# A minibinder against a bacterial ArsR family transcriptional regulator

The target was an ArsR family transcriptional regulator from bacteria, possibly a single domain of it.

Target sequence: MKQDQIQLEAKLFKGFADQSRLLILSALSYGSKPVTEIVTKTKLSQPNVSAHLACLFECGLIKKTRKGREIFYEISSGEVFEIIRFAKRILKKNSKEIFRCTNY

Starting binder sequence: SSPAEEERERDAAMLMMLMRKLAMKILLSRVPKGSPAEAEQRALIDEFTRVASRAVRTGSQADKDEAARIYQRHLEVHRAAS

Predicted starting complex, target first:
């Protein structure tokens, strides 16, 4: 595998690797939402949500659509949700081993 | 290896396949609609999905190698269209 492929994959994984971003993605799993609903669902501050939405959009993990005066955000494709689902399966099967690791 | 280890390995392979598929779809979304590159990249994603899914299910090294070639081809088509 070429080095540029590995760098692209690592960048995509880094897009998921933040607690606030995972909360935002979870809030979007049931449909598109404006920033105010994402703030309500995640209980994060609006500046924090806005910064992470920009990051998620630049990474390609979410897309946005203008509906009137509002911008609605949604997961960019079903693979975003499937990736989170399979990651949760792996963590569920390995949770005790992960929490015992001291050299994180 | 134990059945639990084989299942974890299959789950990890599925996760990697999904990550690569998502990466290709993101790149596709940035190509002009209606262009020849869009059509070729879309076809390569479909082919990748078939071959990589078979590789995950069967463990076939030939299918793993073929999926990697399809993924590389998609990246090359995208770079040429960028």
């Amino acid at each position: 595998m070429k080095q540029d492929q590995i760098q692209l994959e690592a960048k995509l994984f880094k897009g998921f690797a933040d607690q606030s971003r995972l909360l935002i993605l979870s809030a979007l799993s049931y449909g598109s939402k404006p920033v105010t609903e994402i703030v309500t669902k995640t209980k994060l501050s609006q500046p924090n949500v806005s910064a992470h939405l920009a990051c998620l959009f630049e990474c390609g993990l979410i897309k946005k659509t203008r509906k009137g005066r509002e911008i609605f955000y949604e997961i960019s494709s079903g693979e975003v949700f499937e990736i989170i689902r399979f990651a949760k399966r792996i963590l569920k099967k390995n949770s005790k081993e992960i929490f015992r690791c001291t050299n994180y | 290896s134990s059945p639990a280890e084989e299942e974890r390995e299959r789950d990890a392979a599925m996760l990697m396949m999904l990550m690569r598929k998502l990466a290709m779809k993101i790149l596709l979304s940035r190509v002009p609609k209606g262009s020849p590159a869009e059509a070729e990249q879309r076809a390569l994603i479909d082919e990748f999905t078939r071959v990589a899914s078979r590789a995950v299910r069967t463990g076939s090294q030939a299918d793993k190698d073929e999926a990697a070639r399809i993924y590389q081809r998609h990246l090359e088509v995208h770079r040429a269209a960028s």

All structures and binding outcomes described here were computed, and would need to be confirmed by experiment.

## Trial 1: Leu15, Met19, Leu75

The binder received Leu15 to Ala, Met19 to Leu and Leu75 to Gln, and was predicted to bind far worse than the starting sequence, which remained the working design. Leu15 had rested against target Ile83, Met19 against target Leu12, Phe13, Phe16 and Ile83, and Leu75 against target Gln5. The variant could not be placed reliably on the target. Poorer hydrophobic packing was a plausible cause, although no single substitution could be blamed.

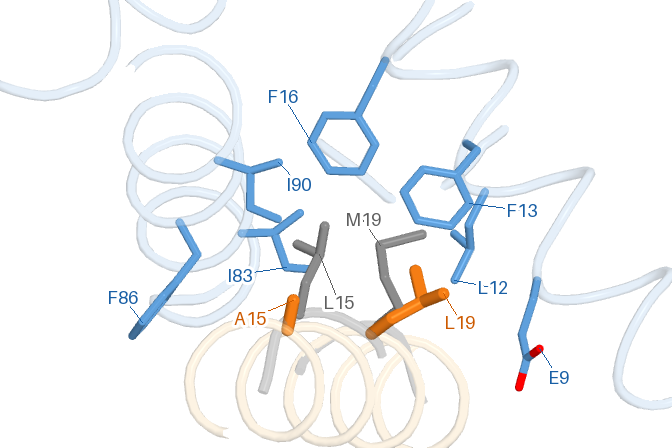
Met19 to Leu and Leu15 to Ala near target Phe13 and Ile83, with old side chains gray, new ones orange and target residues blue. Each close-up shows one of several predicted models, with close polar atoms joined by dashes; the description keeps to bonds found in a majority of the models.

## Trial 2: Met16, Met19, Arg79

Combining Met16 to Trp, Met19 to Asn and Arg79 to Gln left the binder far behind in the prediction. No dependable binding geometry emerged. Met16 and Arg79 had only grazed the target, so suspicion fell on Asn19, whose polar amide would suit the hydrophobic surroundings of Met19 poorly. The bulky tryptophan may also have interfered.

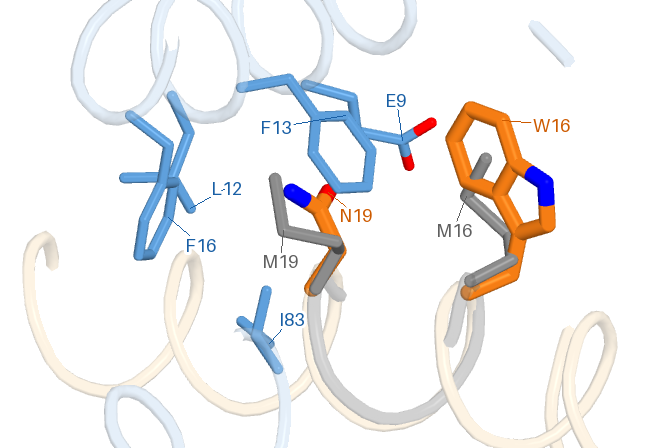
Met19 to Asn and Met16 to Trp beside target Glu9, Leu12, Phe13 and Phe16.

## Trial 3: Met19

With Met19 to Ile alone, the binder was predicted to bind worse. Isoleucine kept contact with target Phe13 and Ile83 but lost Leu12 and Phe16. Hydrophobicity was apparently not enough: a side chain that branches near the backbone lacks the reach and flexibility of methionine.

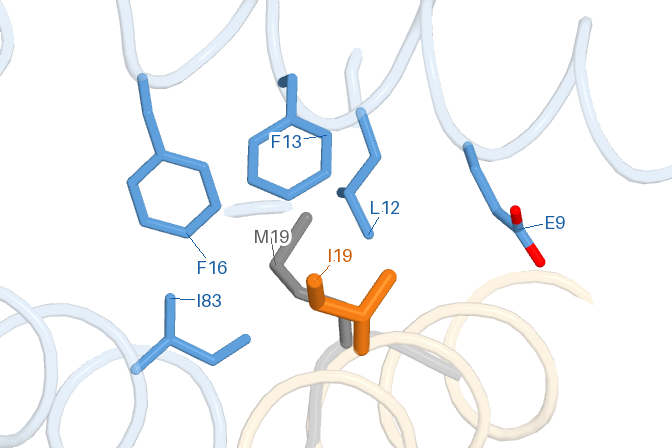
Met19 to Ile among target Leu12, Phe13, Phe16 and Ile83.

## Trial 4: Asp11, Leu15, Arg20

A binder carrying Asp11 to Thr, Leu15 to Lys and Arg20 to Ile came out far behind in the prediction. Asp11 had formed salt bridges with target Arg89 and Lys93, and Arg20 with target Glu9. The substitutions removed those binder charges and put a new one where leucine had met target Ile83. Any of these changes might explain why no reliable complex was obtained.

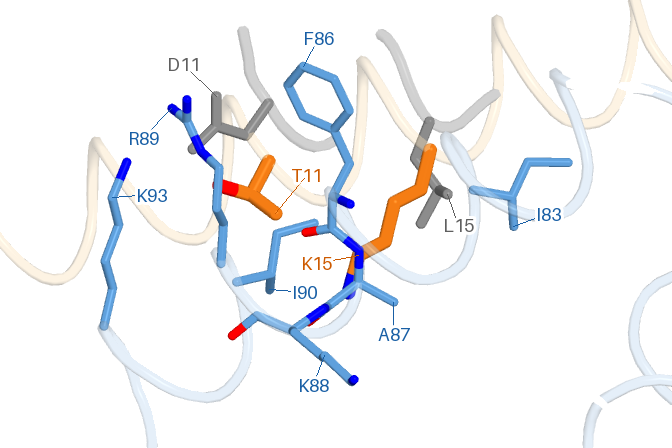
Asp11 to Thr and Leu15 to Lys, overlaid on the earlier design's pose, near target Ile83, Arg89 and Lys93.

## Trial 5: Ala12

Ala12 to Ser gave a binder that was predicted to bind better, and it became the working design. Serine, like alanine, only brushed target Ile90, while binder Gln72 gained a contact with target Met1 elsewhere. The local contacts did not explain the improvement.

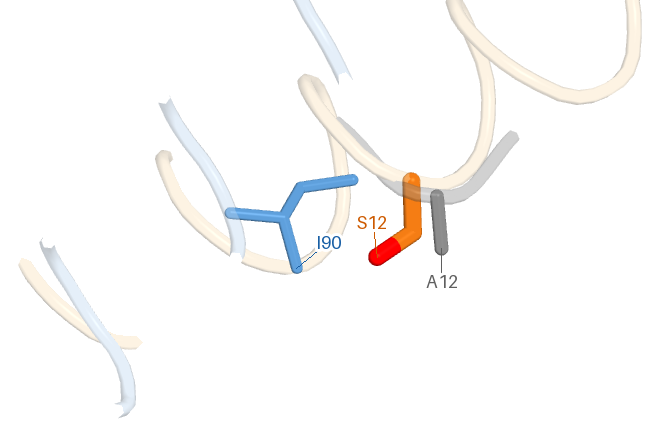
Ala12 to Ser next to target Ile90.

## Trial 6: Glu7, Asp11, Lys21

Glu7 to Leu, Asp11 to Ser and Lys21 to Asn together put the binder far behind the working design in the prediction. Glu7 and Asp11 had each paired with target Arg89 and Lys93, and Lys21 with target Glu79. With these binder positions neutral, the bound arrangement became uncertain, suggesting that their charge complementarity mattered collectively.

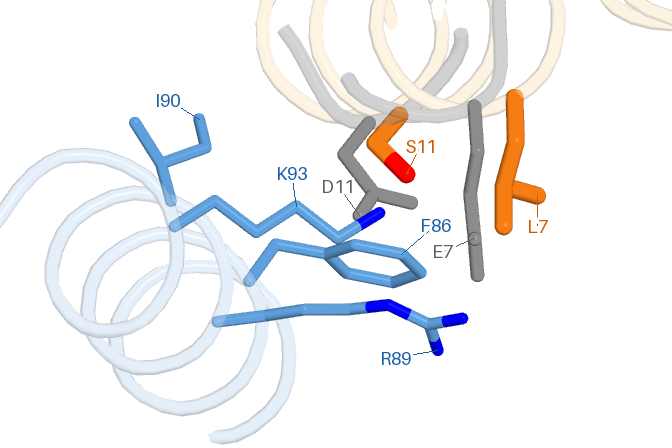
Asp11 to Ser and Glu7 to Leu with target Phe86, Arg89, Ile90 and Lys93.

## Trial 7: Arg20

After Arg20 to His, the binder was predicted to bind worse. The salt bridge to target Glu9 gave way to a hydrogen bond and packing against the same residue. Binder Tyr71 also lost its hydrogen bond to Glu9, and binder Glu7 its packing against target Lys93. Histidine, shorter and mostly uncharged, seemed an incomplete replacement opposite a carboxylate.

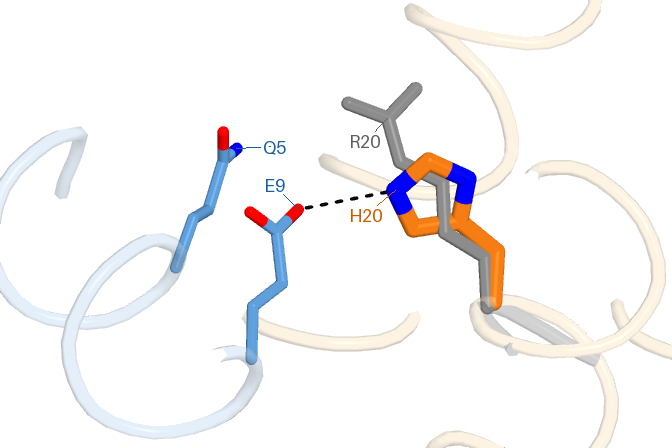
Arg20 to His near target Gln5 and Glu9.

## Trial 8: Arg79

The binder substitution Arg79 to Ile left predicted binding about the same and was not kept. In the working design, Arg79 formed a salt bridge with target Asp4, which isoleucine scarcely reached. The pair apparently contributed little, as can happen when water competes effectively for both charges.

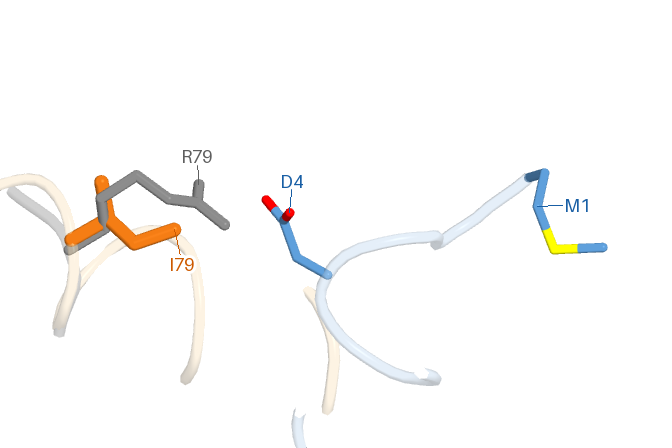
Arg79 to Ile beside target Met1 and Asp4.

## Trial 9: Lys21

Changing binder Lys21 to Asp produced a variant predicted to bind far worse. Lysine had lain against target Glu79 and formed a salt bridge with it, whereas the variant had no trustworthy placement. Reversing the charge probably turned attraction into repulsion, and the shorter side chain offered less surface for packing.

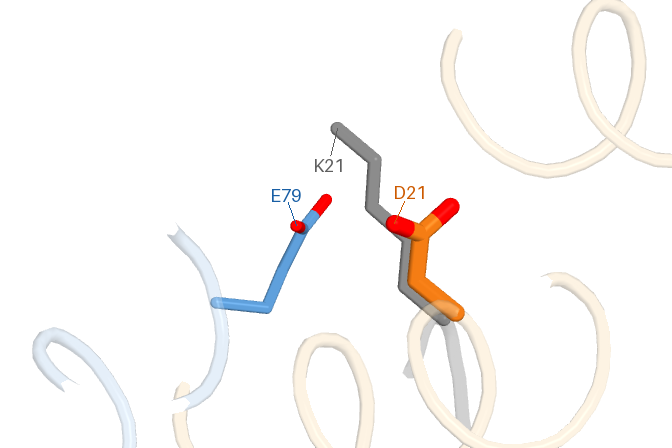
Lys21 to Asp with target Glu79.

## Trial 10: Arg30

With Arg30 to Val, the binder came out behind in the prediction. Arginine had donated a hydrogen bond to the backbone of target Glu58. Valine, short and without a side-chain donor, made no persistent contact, and binder Gln72 lost its packing against target Met1. The long arginine may have helped tether this end of the first helix.

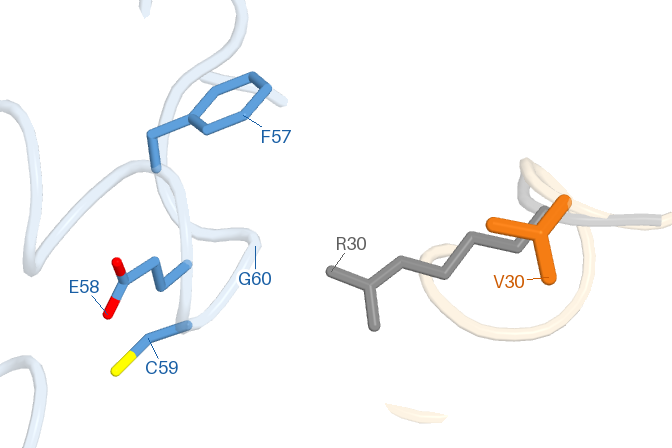
Arg30 to Val near target Phe57, Glu58, Cys59 and Gly60.

## Trial 11: Arg8

Arg8 to Ser left the binder roughly level in the prediction, and the working design kept its arginine. Arg8 had only skimmed target Lys93 and Asn94, and serine stayed in marginal contact with Lys93. There seemed to be little interaction here to lose.

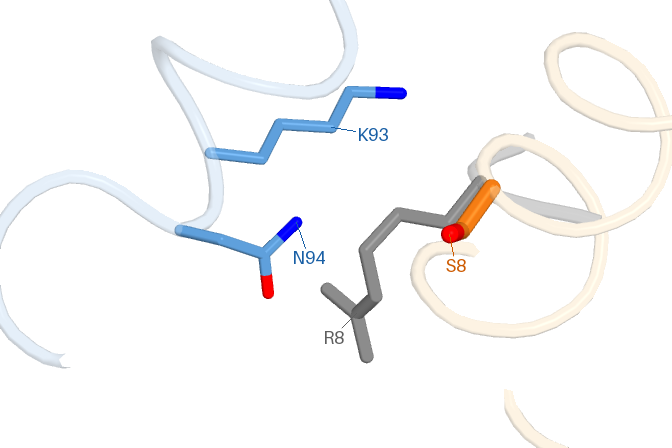
Arg8 to Ser beside target Lys93 and Asn94.

## Trial 12: Leu18, Ala23, Glu76

The binder received Leu18 to Phe, Ala23 to Leu and Glu76 to Gln, and came out far ahead in the prediction. All three joined Ser12 in the working design.

Phe18 retained contact with target Glu82 and Phe86 but gave up Ile83. Leu23 met target Leu8, as alanine had, and Gln76 lost the glutamate's faint contact with target Met1. Elsewhere, binder Asp11 gained packing against target Arg89, Met19 exchanged target Phe16 for Glu9, and Gln72 left target Met1. Larger hydrophobic side chains at positions 18 and 23 may have filled the interface more fully, but the individual contributions were not separated.

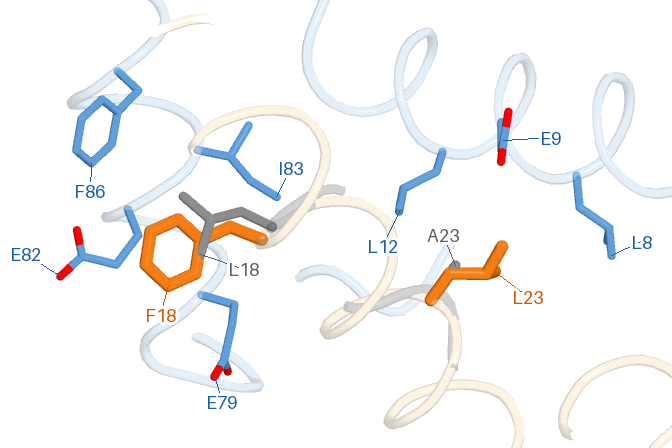
Leu18 to Phe and Ala23 to Leu with target Leu8, Glu82, Ile83 and Phe86.

## Trial 13: Arg8, Leu15, Lys25

A binder with Arg8 to Met, Leu15 to Thr and Lys25 to Arg was predicted to bind far worse than the new working design. Leu15, by now seated against target Phe13, Phe86 and Ala87, gave way to a threonine with only glancing contacts. Arg25 preserved the salt bridge to target Glu79 but lost the hydrogen bond to Ser77, while Met8 gained packing against target Ile90. The smaller, more polar Thr15 was the likeliest cause, though it was not tested alone.

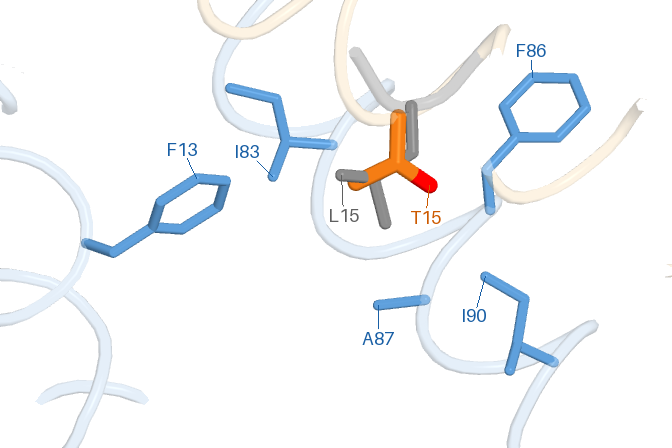
Leu15 to Thr among target Phe13, Ile83, Phe86, Ala87 and Ile90.

## Trial 14: Phe18, Ser29, Gln41

Phe18 to Leu, Ser29 to Asp and Gln41 to Leu together set the binder behind in the prediction. Leu18 regained target Ile83, binder Met19 returned from target Glu9 to Phe16, and binder Glu7 and Asp11 lost packing against target Lys93 and Arg89, respectively. Asp29 hardly reached target Lys63, and position 41 had no lasting contact before or after. This pattern suggested a benefit from Phe18, without excluding effects of the other substitutions.

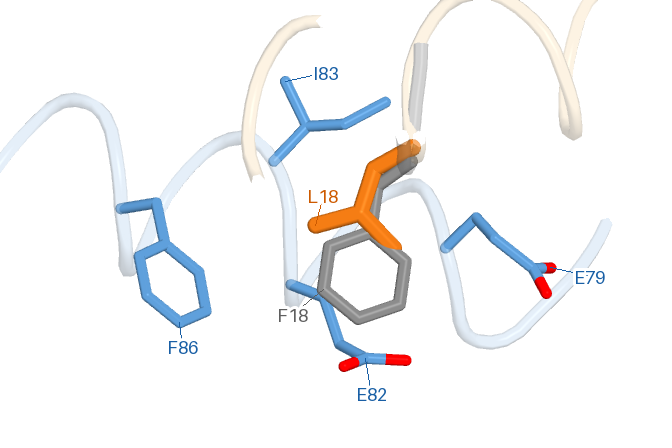
Phe18 to Leu near target Glu82, Ile83 and Phe86.

## Trial 15: Leu15

With Leu15 to Ile as its only substitution, the binder was predicted to bind far worse. Leucine had fitted against target Phe13, Phe86 and Ala87, but its isomer yielded no convincing complex. Because size and hydrophobicity hardly changed, shape probably mattered: isoleucine, like threonine, branches at the beta carbon and holds its bulk closer to the helix.

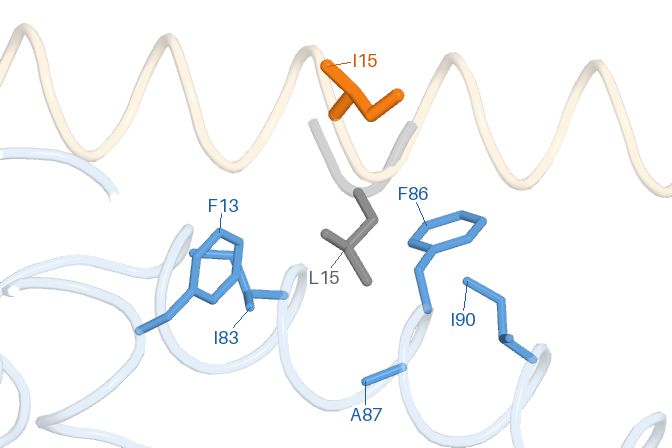
Leu15 to Ile, overlaid on the earlier design's pose, with target Phe13, Phe86 and Ala87.

## Trial 16: Met14

Met14 to Glu put the binder far behind in the prediction. Methionine had lain against target Phe86, whereas glutamate merely grazed target Arg89. Binder Glu7 also lost its salt bridge to Arg89 and its packing against target Lys93, and binder Met19 lost target Leu12. A carboxylate was presumably a poor partner for the aromatic ring, despite the positive charge nearby.

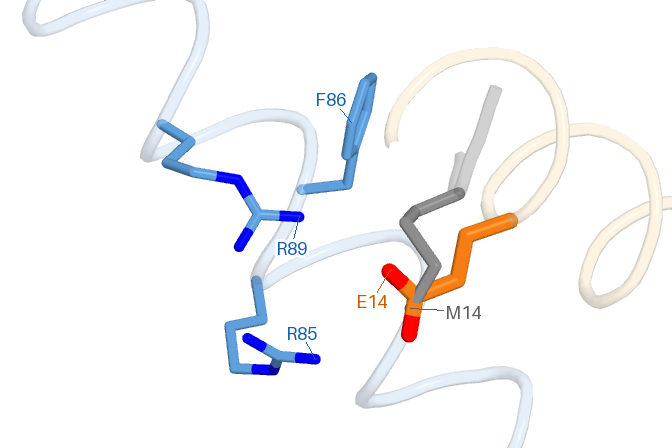
Met14 to Glu beside target Arg85, Phe86 and Arg89.

## Trial 17: Met14, Lys25, Leu75

Combining Met14 to Phe, Lys25 to His and Leu75 to Ser gave a binder predicted to bind far worse. Phe14 still met target Phe86, Ser75 kept contact with target Gln5 and added a hydrogen bond, and binder Gln72 gained target Lys2. The clearest loss was at His25, which maintained neither lysine's hydrogen bond to target Ser77 nor its salt bridge and packing with Glu79. That made it the leading suspect, though an unproven one.

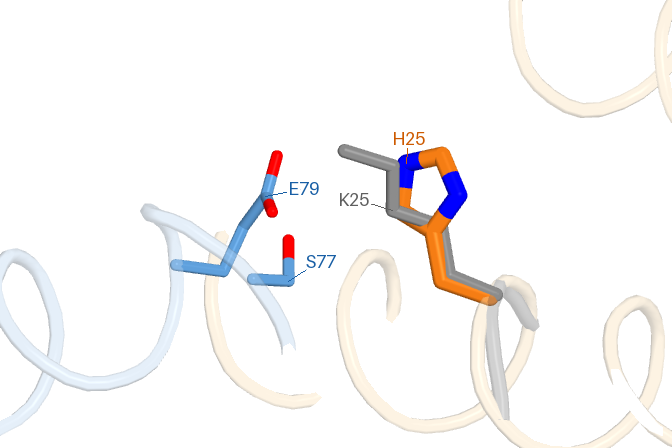
Lys25 to His near target Ser77 and Glu79.

## Trial 18: Leu23

After Leu23 to Phe, the binder came out far behind in the prediction. The ring reached target Leu12 as well as Leu8, and binder Leu15 and Met19 gained target Ile90 and Phe16, respectively. However, Met19 lost target Glu9, binder Tyr71 lost target Gln5, and the salt bridge from binder Arg79 to target Asp4 disappeared. Phenylalanine may have been too bulky, gaining local contact by displacing other parts of the interface.

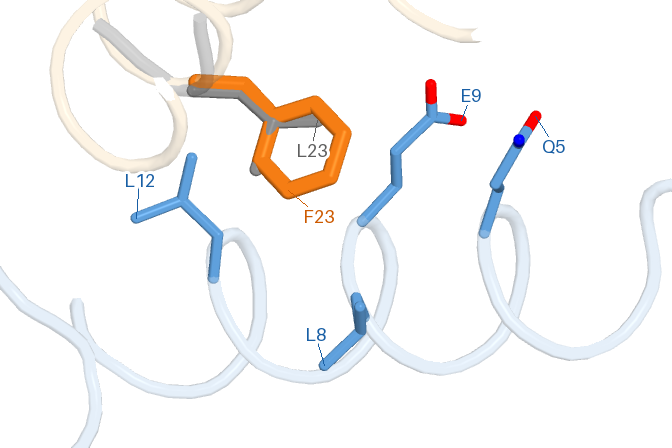
Leu23 to Phe with target Gln5, Leu8, Glu9 and Leu12.

## Trial 19: Arg20

The binder bearing Arg20 to Met was predicted to bind far worse. Methionine made no sustained target contact, so the salt bridge to target Glu9 vanished. Binder Met19 also lost Glu9, while Phe18 gained target Ile83. Together with the milder setback from histidine in an earlier working design, this suggested that position 20 needed a polar partner for Glu9, preferably a positive one.

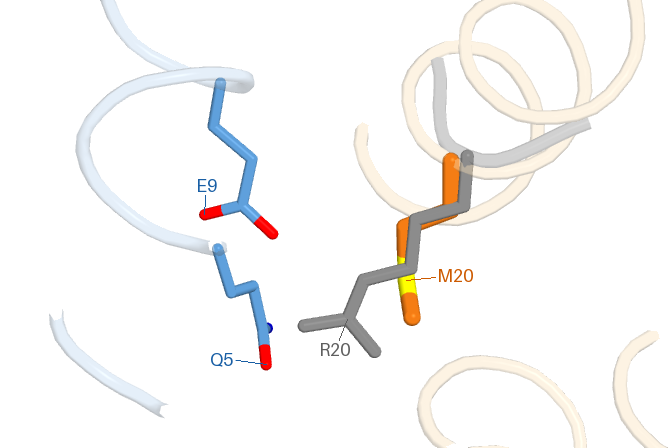
Arg20 to Met beside target Gln5 and Glu9.

## The final design

The best design came from trial 12 and was predicted to bind far better than the start, with a confidently modelled interface. It carried Ala12 to Ser, Leu18 to Phe, Ala23 to Leu and Glu76 to Gln.

Final binder sequence: SSPAEEERERDSAMLMMFMRKLLMKILLSRVPKGSPAEAEQRALIDEFTRVASRAVRTGSQADKDEAARIYQRHLQVHRAAS

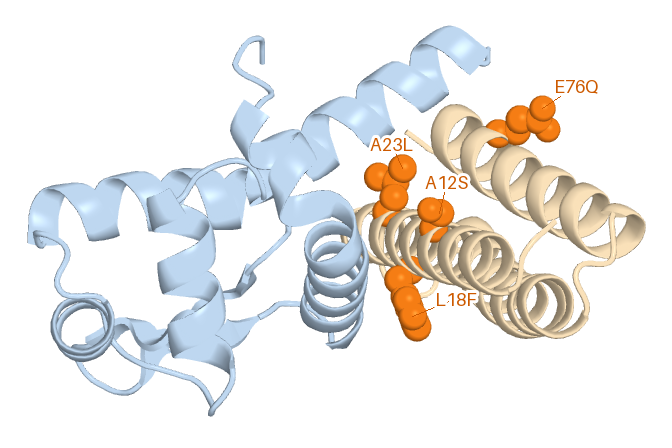
The whole final complex, with the target pale blue, the binder pale orange and side chains that differ from the start as orange spheres.

## What the predictions favored

The predictions favored a closely fitted hydrophobic face on the binder's first helix: Met14 against target Phe86, Leu15 against Phe13, Phe86 and Ala87, and a flexible Met19 against Leu12 and Phe13. Binder Phe18 and Leu23, facing target Phe86 and Leu8, were favored as part of a combination. Binder Leu22 also packed extensively but was never varied.

Around this face, the predictions favored complementary charges: binder Arg20 for target Glu9 and binder Lys21 for target Glu79. Combined substitutions gave less direct support to binder Lys25 near target Glu79, and to binder Glu7 and Asp11 opposite target Arg89 and Lys93. A long hydrogen-bond donor was preferred at binder position 30 and serine at 12, while positions 8 and 79 each tolerated a replacement.

The binder changes to avoid were beta branching at 15 or 19, negative charge at 14 or 21, loss of positive charge at 20, and a side chain as bulky as phenylalanine at 23.